The target is a DUF2604 domain-containing protein from Alphaproteobacteria.

Target sequence: MSDKSNHKKGDDHGDGGDKKVDLTLVVSSTEVTVKAKLEDTLLEVAEIALKKSENLGRPVADWVLRKEDGEELDLSRTVASYGFNDGDLLSLALKAGVAG

Starting minibinder: SSEVRRRVIEELEKVVLRALERLYASGRRKEAFKLYYFFRDFMAQYLPQVGDDAEFREALRELRERFIRERDEYLRREKAKQ

Predicted starting complex, target first:
Amino acid sequence: MSDKSNHKKGDDHGDGGDKKVDLTLVVSSTEVTVKAKLEDTLLEVAEIALKKSENLGRPVADWVLRKEDGEELDLSRTVASYGFNDGDLLSLALKAGVAG
Amino acid sequence: SSEVRRRVIEELEKVVLRALERLYASGRRKEAFKLYYFFRDFMAQYLPQVGDDAEFREALRELRERFIRERDEYLRREKAKQ
Repeated sequence: MSDKSNHKKGDDHGDGGDKKVDLTLVVSSTEVTVKAKLEDTLLEVAEIALKKSENLGRPVADWVLRKEDGEELDLSRTVASYGFNDGDLLSLALKAGVAG
Repeated sequence: SSEVRRRVIEELEKVVLRALERLYASGRRKEAFKLYYFFRDFMAQYLPQVGDDAEFREALRELRERFIRERDEYLRREKAKQ
């Protein structure tokens, strides 16, 4: 018996600055995953999702980002400010008025 | 006629809502989410462009608002049970 369980969590100087959250965005009908840093803005997240889903024909300003419950998100705010968890579902869709 | 088109979409909306409820109840949340936004998008972006019928487009706006409201109410009721 060379080792007894001696679990030490004493020195946790790691911070959340490099932490990421996996956000699942449904862009129209295309699902993409964005691994977002907590300090990223939702604008950056939306731009990545539009690129990954090949939705490059309209500016990001024409799109609305929403939570699963329908709450519209402010693209100027950070990922951290909303308190997302891994696997949270977001929708990114063209503004309703854009079609007419 | 725009009345027939409205009624067809209304019935489809009921079918989709029932499907969403089944998916949520079985824990298939991502599939429900994708179906919800697919159909919502379909009513907002694609369907108004099929034919040049302004009366149908206005009716569709009304139906879409109802669809969104009924799905949101379902999720609220389910959250309250937990």

Every structure and binding outcome here is a computed prediction, with no experiment behind it.

Is the Y24I, R40T, Q45R variant a stronger binder than the starting design?

Prediction: No, weaker. In the starting binder, Tyr24 grazes target Glu68, Gln45 skims target Leu94, Lys95 and Ala99, and Arg40 sits near the like charge of target Arg66. Removing that repulsion might seem helpful, but the variant cannot be placed reliably, and the old contacts do not explain why.

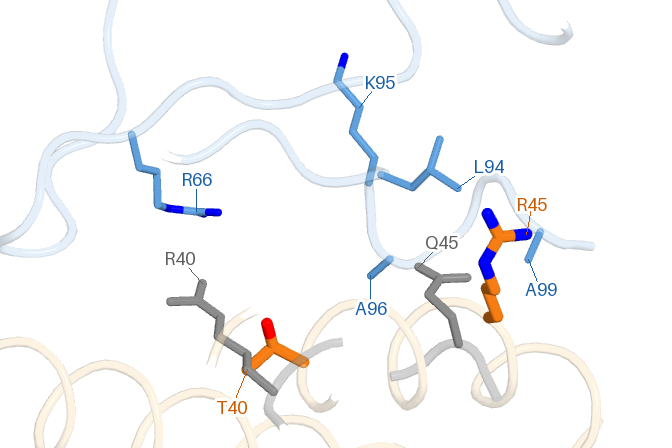
Binder substitutions Q45R and R40T near target Arg66, Leu94 and Lys95, with old side chains gray, new ones orange and target residues blue. In every panel, a dashed line is a polar contact in that particular model; the text goes by what most predictions agree on, which may be fewer bonds.

Is binding gained or reduced with R29Y, D72R, Y74F and K79L?

Prediction: Reduced. Binder Arg29, on helix 2, forms a salt bridge with target Glu68 and leans on Leu89. Tyrosine cannot supply that charge, which may matter, since the other three positions have little or no target contact. The new binding mode is uncertain, and the starting design remains the incumbent.

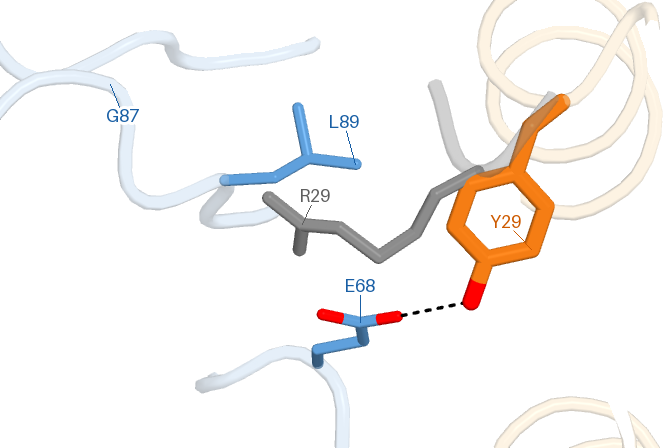
Binder R29Y beside target Glu68 and Leu89.

Do K30L, Y37F, R71Y and D72M do anything to binding at all?

Prediction: Yes, they strengthen it, and all four carry forward. Binder Leu30 gives up lysine's salt bridge but still rests against target Glu31. Where binder Tyr37 met only target Ser91, Phe37 also reaches Val26, Ser28 and Ala93, a small-residue patch that plausibly suits a nonpolar ring.

On binder helix 3, Tyr71 both packs and hydrogen-bonds with target Glu68, whose backbone the arginine had bonded to. Binder Met72 settles against target Asp69, replacing an acid that hardly reached it. Broader packing may explain the gain, though no substitution can claim it alone.

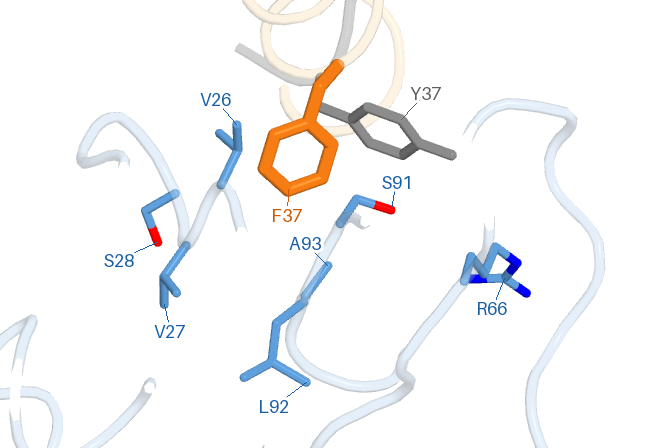
Binder Y37F among target Val26, Ser28, Ser91 and Ala93.

Does the L30I, F33E, K34E variant outperform the incumbent at binding?

Prediction: No, it underperforms badly, with no dependable placement. In the incumbent, binder Leu30 meets target Glu31, and Phe33 covers target Val26, Glu68, Leu89, Leu90 and Ser91. Glutamate at 33 would put charge on a largely hydrophobic patch, while reversing binder Lys34 would risk repelling target Glu31.

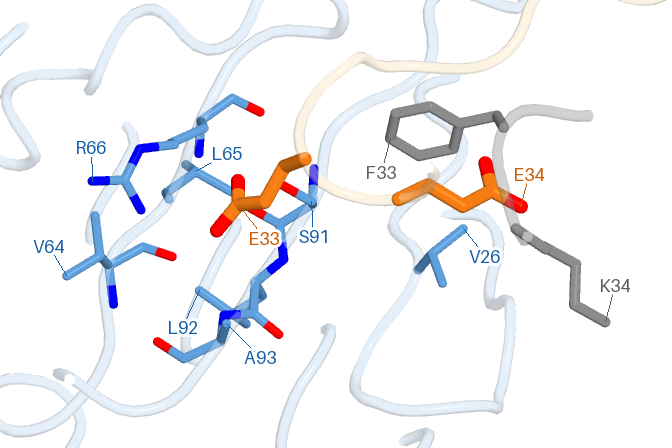
Binder F33E and K34E, overlaid on the earlier pose, near target Val26, Arg66 and Ser91.

Is the Y24T, Q45N variant a stronger binder than the incumbent?

Prediction: Yes, stronger, and both substitutions stay. Neither position holds a steady target contact before or after. Elsewhere, binder Leu30 picks up target Leu89, binder Phe37 trades target Val26 for Arg66 and Glu68, and binder Tyr71 loses its hydrogen bond to target Glu68. The benefit appears indirect.

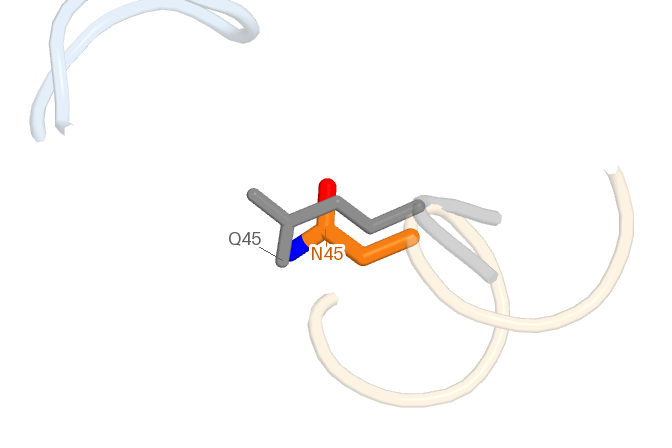
Binder Q45N, with the earlier binder overlaid on the new pose and no target residue close enough to draw.

Is binding gained or reduced with K34F, R40Q, D41L and L75R?

Prediction: Greatly reduced, leaving the pose unresolved. Binder Lys34 lies against target Val26 and hydrogen-bonds to the Ser29 backbone, a bond phenylalanine cannot make. Binder Leu75 also gives up a side chain that fits against target Glu68 and Asp69. Binder Asp41 only grazes target Ala93, and removing Arg40's charge near target Arg66 does not rescue the combination.

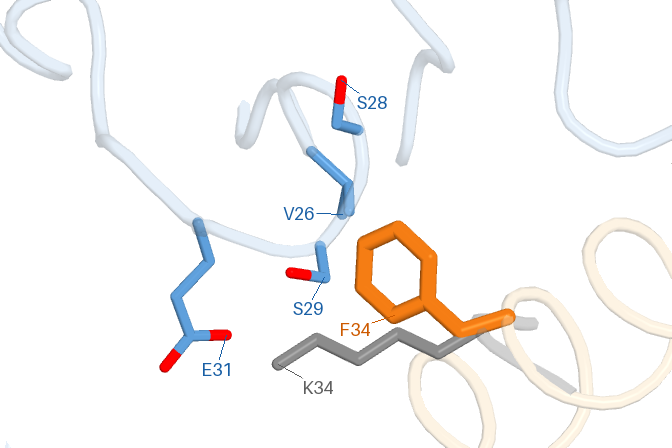
Binder K34F, overlaid on the earlier pose, near target Val26, Ser29 and Glu31.

Do R18P, P48V and Q49R do anything to binding at all?

Prediction: Yes, they strengthen it, giving a new incumbent. None of these positions had a steady contact, and now only binder Arg49 brushes target Gly100. Elsewhere, binder Tyr36 gains a hydrogen bond to the target Glu68 backbone, and Phe37 moves from target Arg66 toward Val26 and Ser28. Binder Arg29 and Leu30 leave target Leu89. Proline disrupts helices, so removing one from helix 2 and adding one to helix 1 may alter how the binder sits.

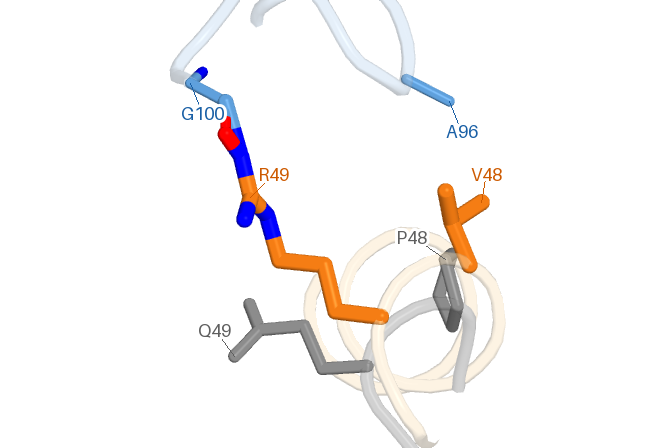
Binder Q49R and P48V near target Ala96 and Gly100, with the earlier binder overlaid on the new pose.

Does the D41N, F56Y variant outperform the incumbent at binding?

Prediction: No, it underperforms. Binder Asp41 rests on target Ala93, whereas Asn41 only skims Ala93 and Leu94; position 56 stays off the interface. Two hydrogen bonds also vanish, from binder Tyr36 to the target Glu68 backbone and from binder Arg40 to target Ser91. Perhaps the acid helps position its neighbor Arg40.

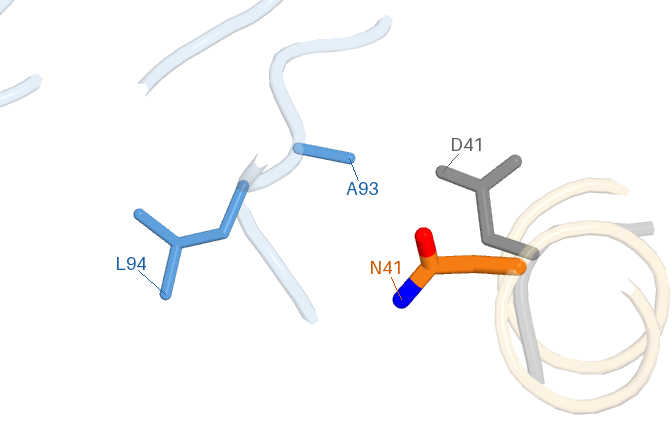
Binder D41N beside target Ala93 and Leu94.

Is the K34M, R40A, R49L, L75V variant a stronger binder than the incumbent?

Prediction: No, much weaker, and its placement is uncertain. Methionine cannot reproduce binder Lys34's salt bridge to target Glu31 or its bond to the Ser29 backbone. Alanine forfeits binder Arg40's bond to target Ser91, and valine shortens binder Leu75's reach toward target Glu68 and Asp69. Binder Arg49 has little contact to lose.

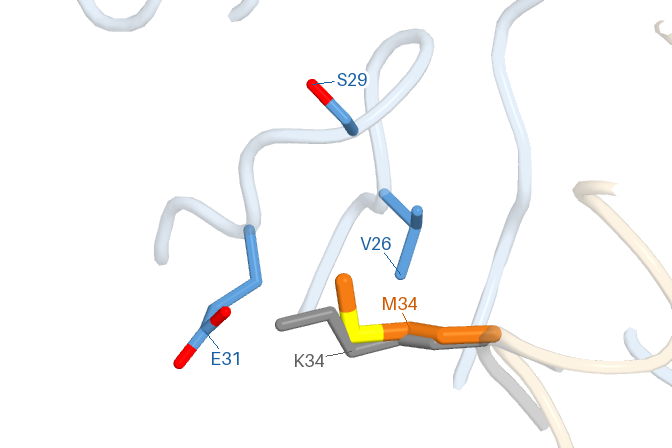
Binder K34M near target Val26, Ser29 and Glu31.

Is binding gained or reduced with F33Y, M72Q and L75I?

Prediction: Sharply reduced. Binder Tyr33 keeps phenylalanine's packing partners and adds hydrogen bonds to target Ser91, including its backbone. However, binder Gln72 hardly reaches target Asp69, and Ile75 loses it, retaining only Glu68. The looser helix 3 may be responsible, or burying a hydroxyl may cost more than the new bonds repay.

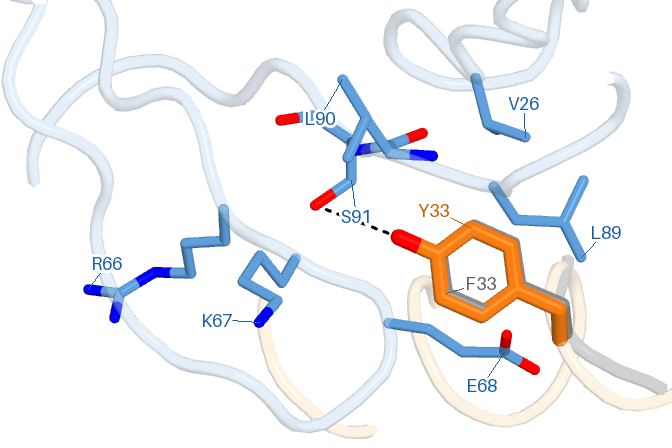
Binder F33Y among target Val26, Glu68, Leu89, Leu90 and Ser91.

Do E31L, F37R, N45M and M72R do anything to binding at all?

Prediction: Yes, they weaken it greatly, and no trustworthy complex emerges. Arginine replaces binder Phe37 over the uncharged patch of target Val26, Ser28, Ser91 and Ala93, probably a poor home for a charge. Another displaces binder Met72, which lay against target Asp69. The binder's own Glu31 had no steady contact, and its Asn45 only skimmed target Ala96 and Gly97.

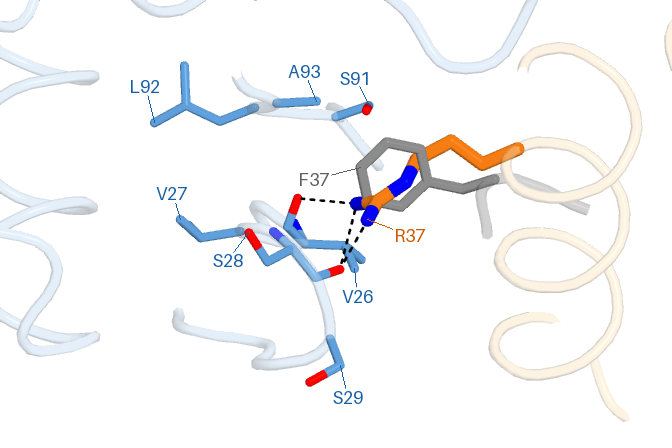
Binder F37R near target Val26, Ser28, Ser91 and Ala93.

Does the L30F, F33W, K34N variant outperform the incumbent at binding?

Prediction: No, it falls far short, without a settled pose. Larger side chains at binder positions 30 and 33 may crowd the surface around target Glu31, Val26 and Leu89. Asparagine also lacks the length and charge that let binder Lys34 pair with target Glu31.

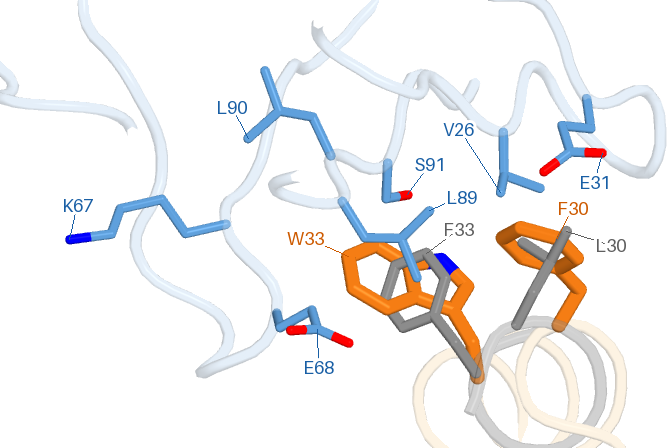
Binder F33W and L30F near target Val26, Glu31 and Leu89.

Is the L30F, F37V, R40L, L75M variant a stronger binder than the incumbent?

Prediction: No, far weaker. Binder Phe30 adds target Leu89 and Met75 keeps leucine's partners, but Val37 no longer reaches target Ala93 and Leu40 makes no steady contact. The pose shifts, breaking hydrogen bonds from binder Lys34 to target Ser29 and from binder Tyr36 and Tyr71 to target Glu68. New contacts with target Ser28 and Ala99 apparently cannot compensate.

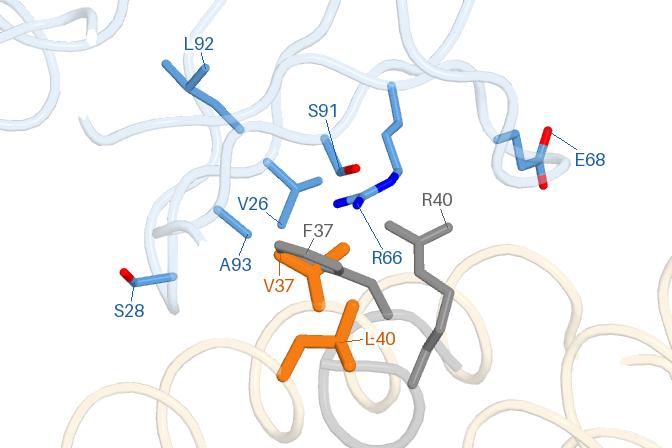
Binder F37V and R40L near target Val26, Arg66, Ser91 and Ala93.

Is binding gained or reduced with L30M, F33Y and L75P?

Prediction: Heavily reduced, with the binding mode in doubt. Proline could distort binder helix 3 just where Leu75 meets target Glu68 and Asp69. The substitutions at binder Leu30, against target Glu31, and Phe33, against target Val26 and Leu89, may also contribute.

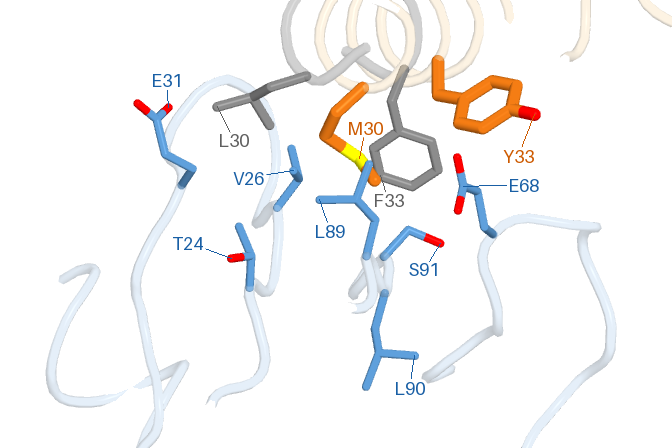
Binder F33Y and L30M, overlaid on the earlier pose, near target Val26, Glu31 and Leu89.

Do R29E, R40K and L75M do anything to binding at all?

Prediction: Yes, they weaken it severely, and the binder cannot be positioned reliably. Glutamate at binder position 29 would turn a salt bridge with target Glu68 into repulsion. Binder Lys40 keeps a positive charge near target Arg66 but may miss arginine's bond to Ser91. L75M, beside target Glu68 and Asp69, is chemically milder.

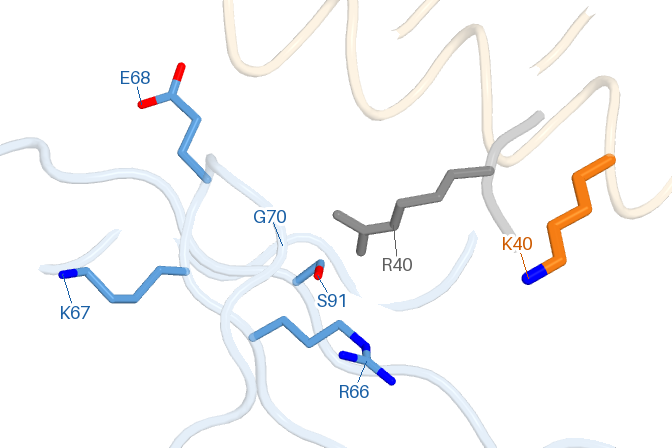
Binder R40K, overlaid on the earlier pose, near target Arg66, Lys67 and Ser91.

Does the F33Y, F37Q, Y71F variant outperform the incumbent at binding?

Prediction: No, it underperforms by a wide margin and has no clear pose. Both binder phenylalanines over target Val26 and Ser91 become more polar, while binder Tyr71 loses the hydroxyl available to bond with target Glu68. Any of these could hurt.

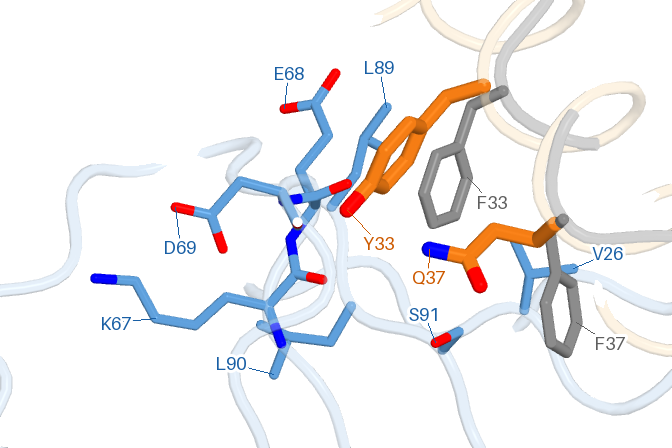
Binder F33Y and F37Q, overlaid on the earlier pose, near target Val26, Glu68 and Ser91.

Is the S26E, F67A, R76E variant a stronger binder than the incumbent?

Prediction: Yes, stronger, and all three are kept. None holds a steady target contact before or after. Yet binder Arg40 gains a hydrogen bond to the target Lys67 backbone, binder Asn45 gains one to the Leu94 backbone, and binder Lys34 shifts its packing from target Val26 to Glu31. The effect again seems indirect.

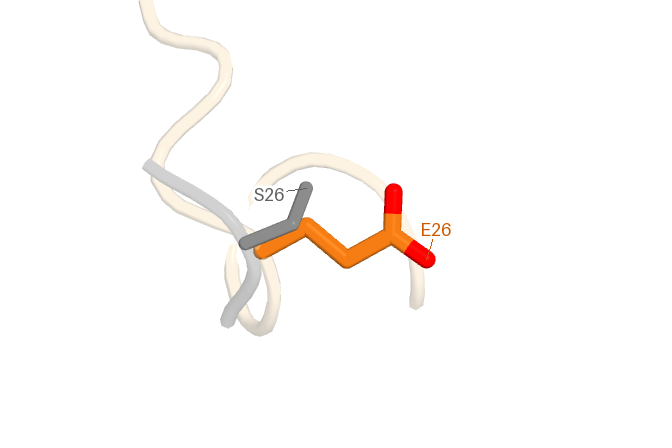
Binder S26E, with no target residue close enough to draw.

This variant is the best overall, with a confidently modelled interface and predicted binding far better than the starting design's.

Final minibinder: SSEVRRRVIEELEKVVLPALERLTAEGRRLEAFKLYFFFRDFMANYLVRVGDDAEFREALRELRERAIREYMEYLEREKAKQ

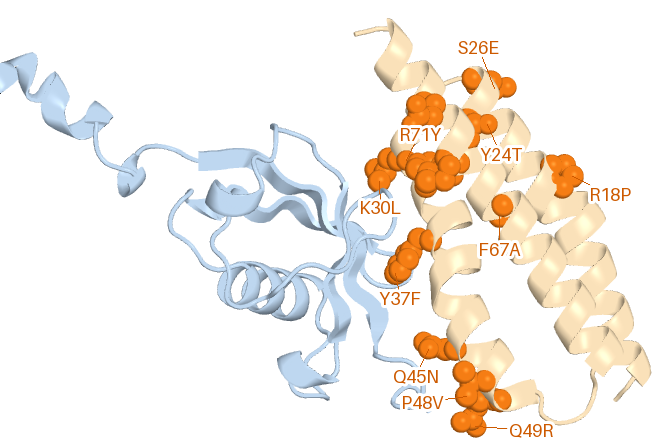
The final complex, with the target pale blue, the binder pale orange and side chains that differ from the start as orange spheres.

What does this target want? The predictions favor nonpolar rings on binder helix 2: Phe33 over target Val26, Leu89, Leu90 and Ser91, and Phe37 over Val26, Ser28, Ser91 and Ala93. Around them they favor positive charges, with binder Arg29 pairing with target Glu68 and Lys34 with target Glu31, where binder Leu30 also packs. Binder Tyr36 and Tyr71 hydrogen-bond to target Glu68, while Met72 and Leu75 supply nonpolar bulk against the Glu68–Asp69 loop.

Binder Arg40 is worth keeping despite the like charge of target Arg66: it bonds to target Ser91 and the Lys67 backbone, and binder Asp41 pairs with Arg66. Binder Asn45 offers a small polar group to the backbone of target Leu94 and Ala96.

The predictions disfavor polar or larger replacements at binder position 33, polar or smaller ones at 37, loss of charge at 29, 34 or 41, and replacement of Arg40 or Leu75. Because substitutions always came in groups, these are patterns rather than isolated effects.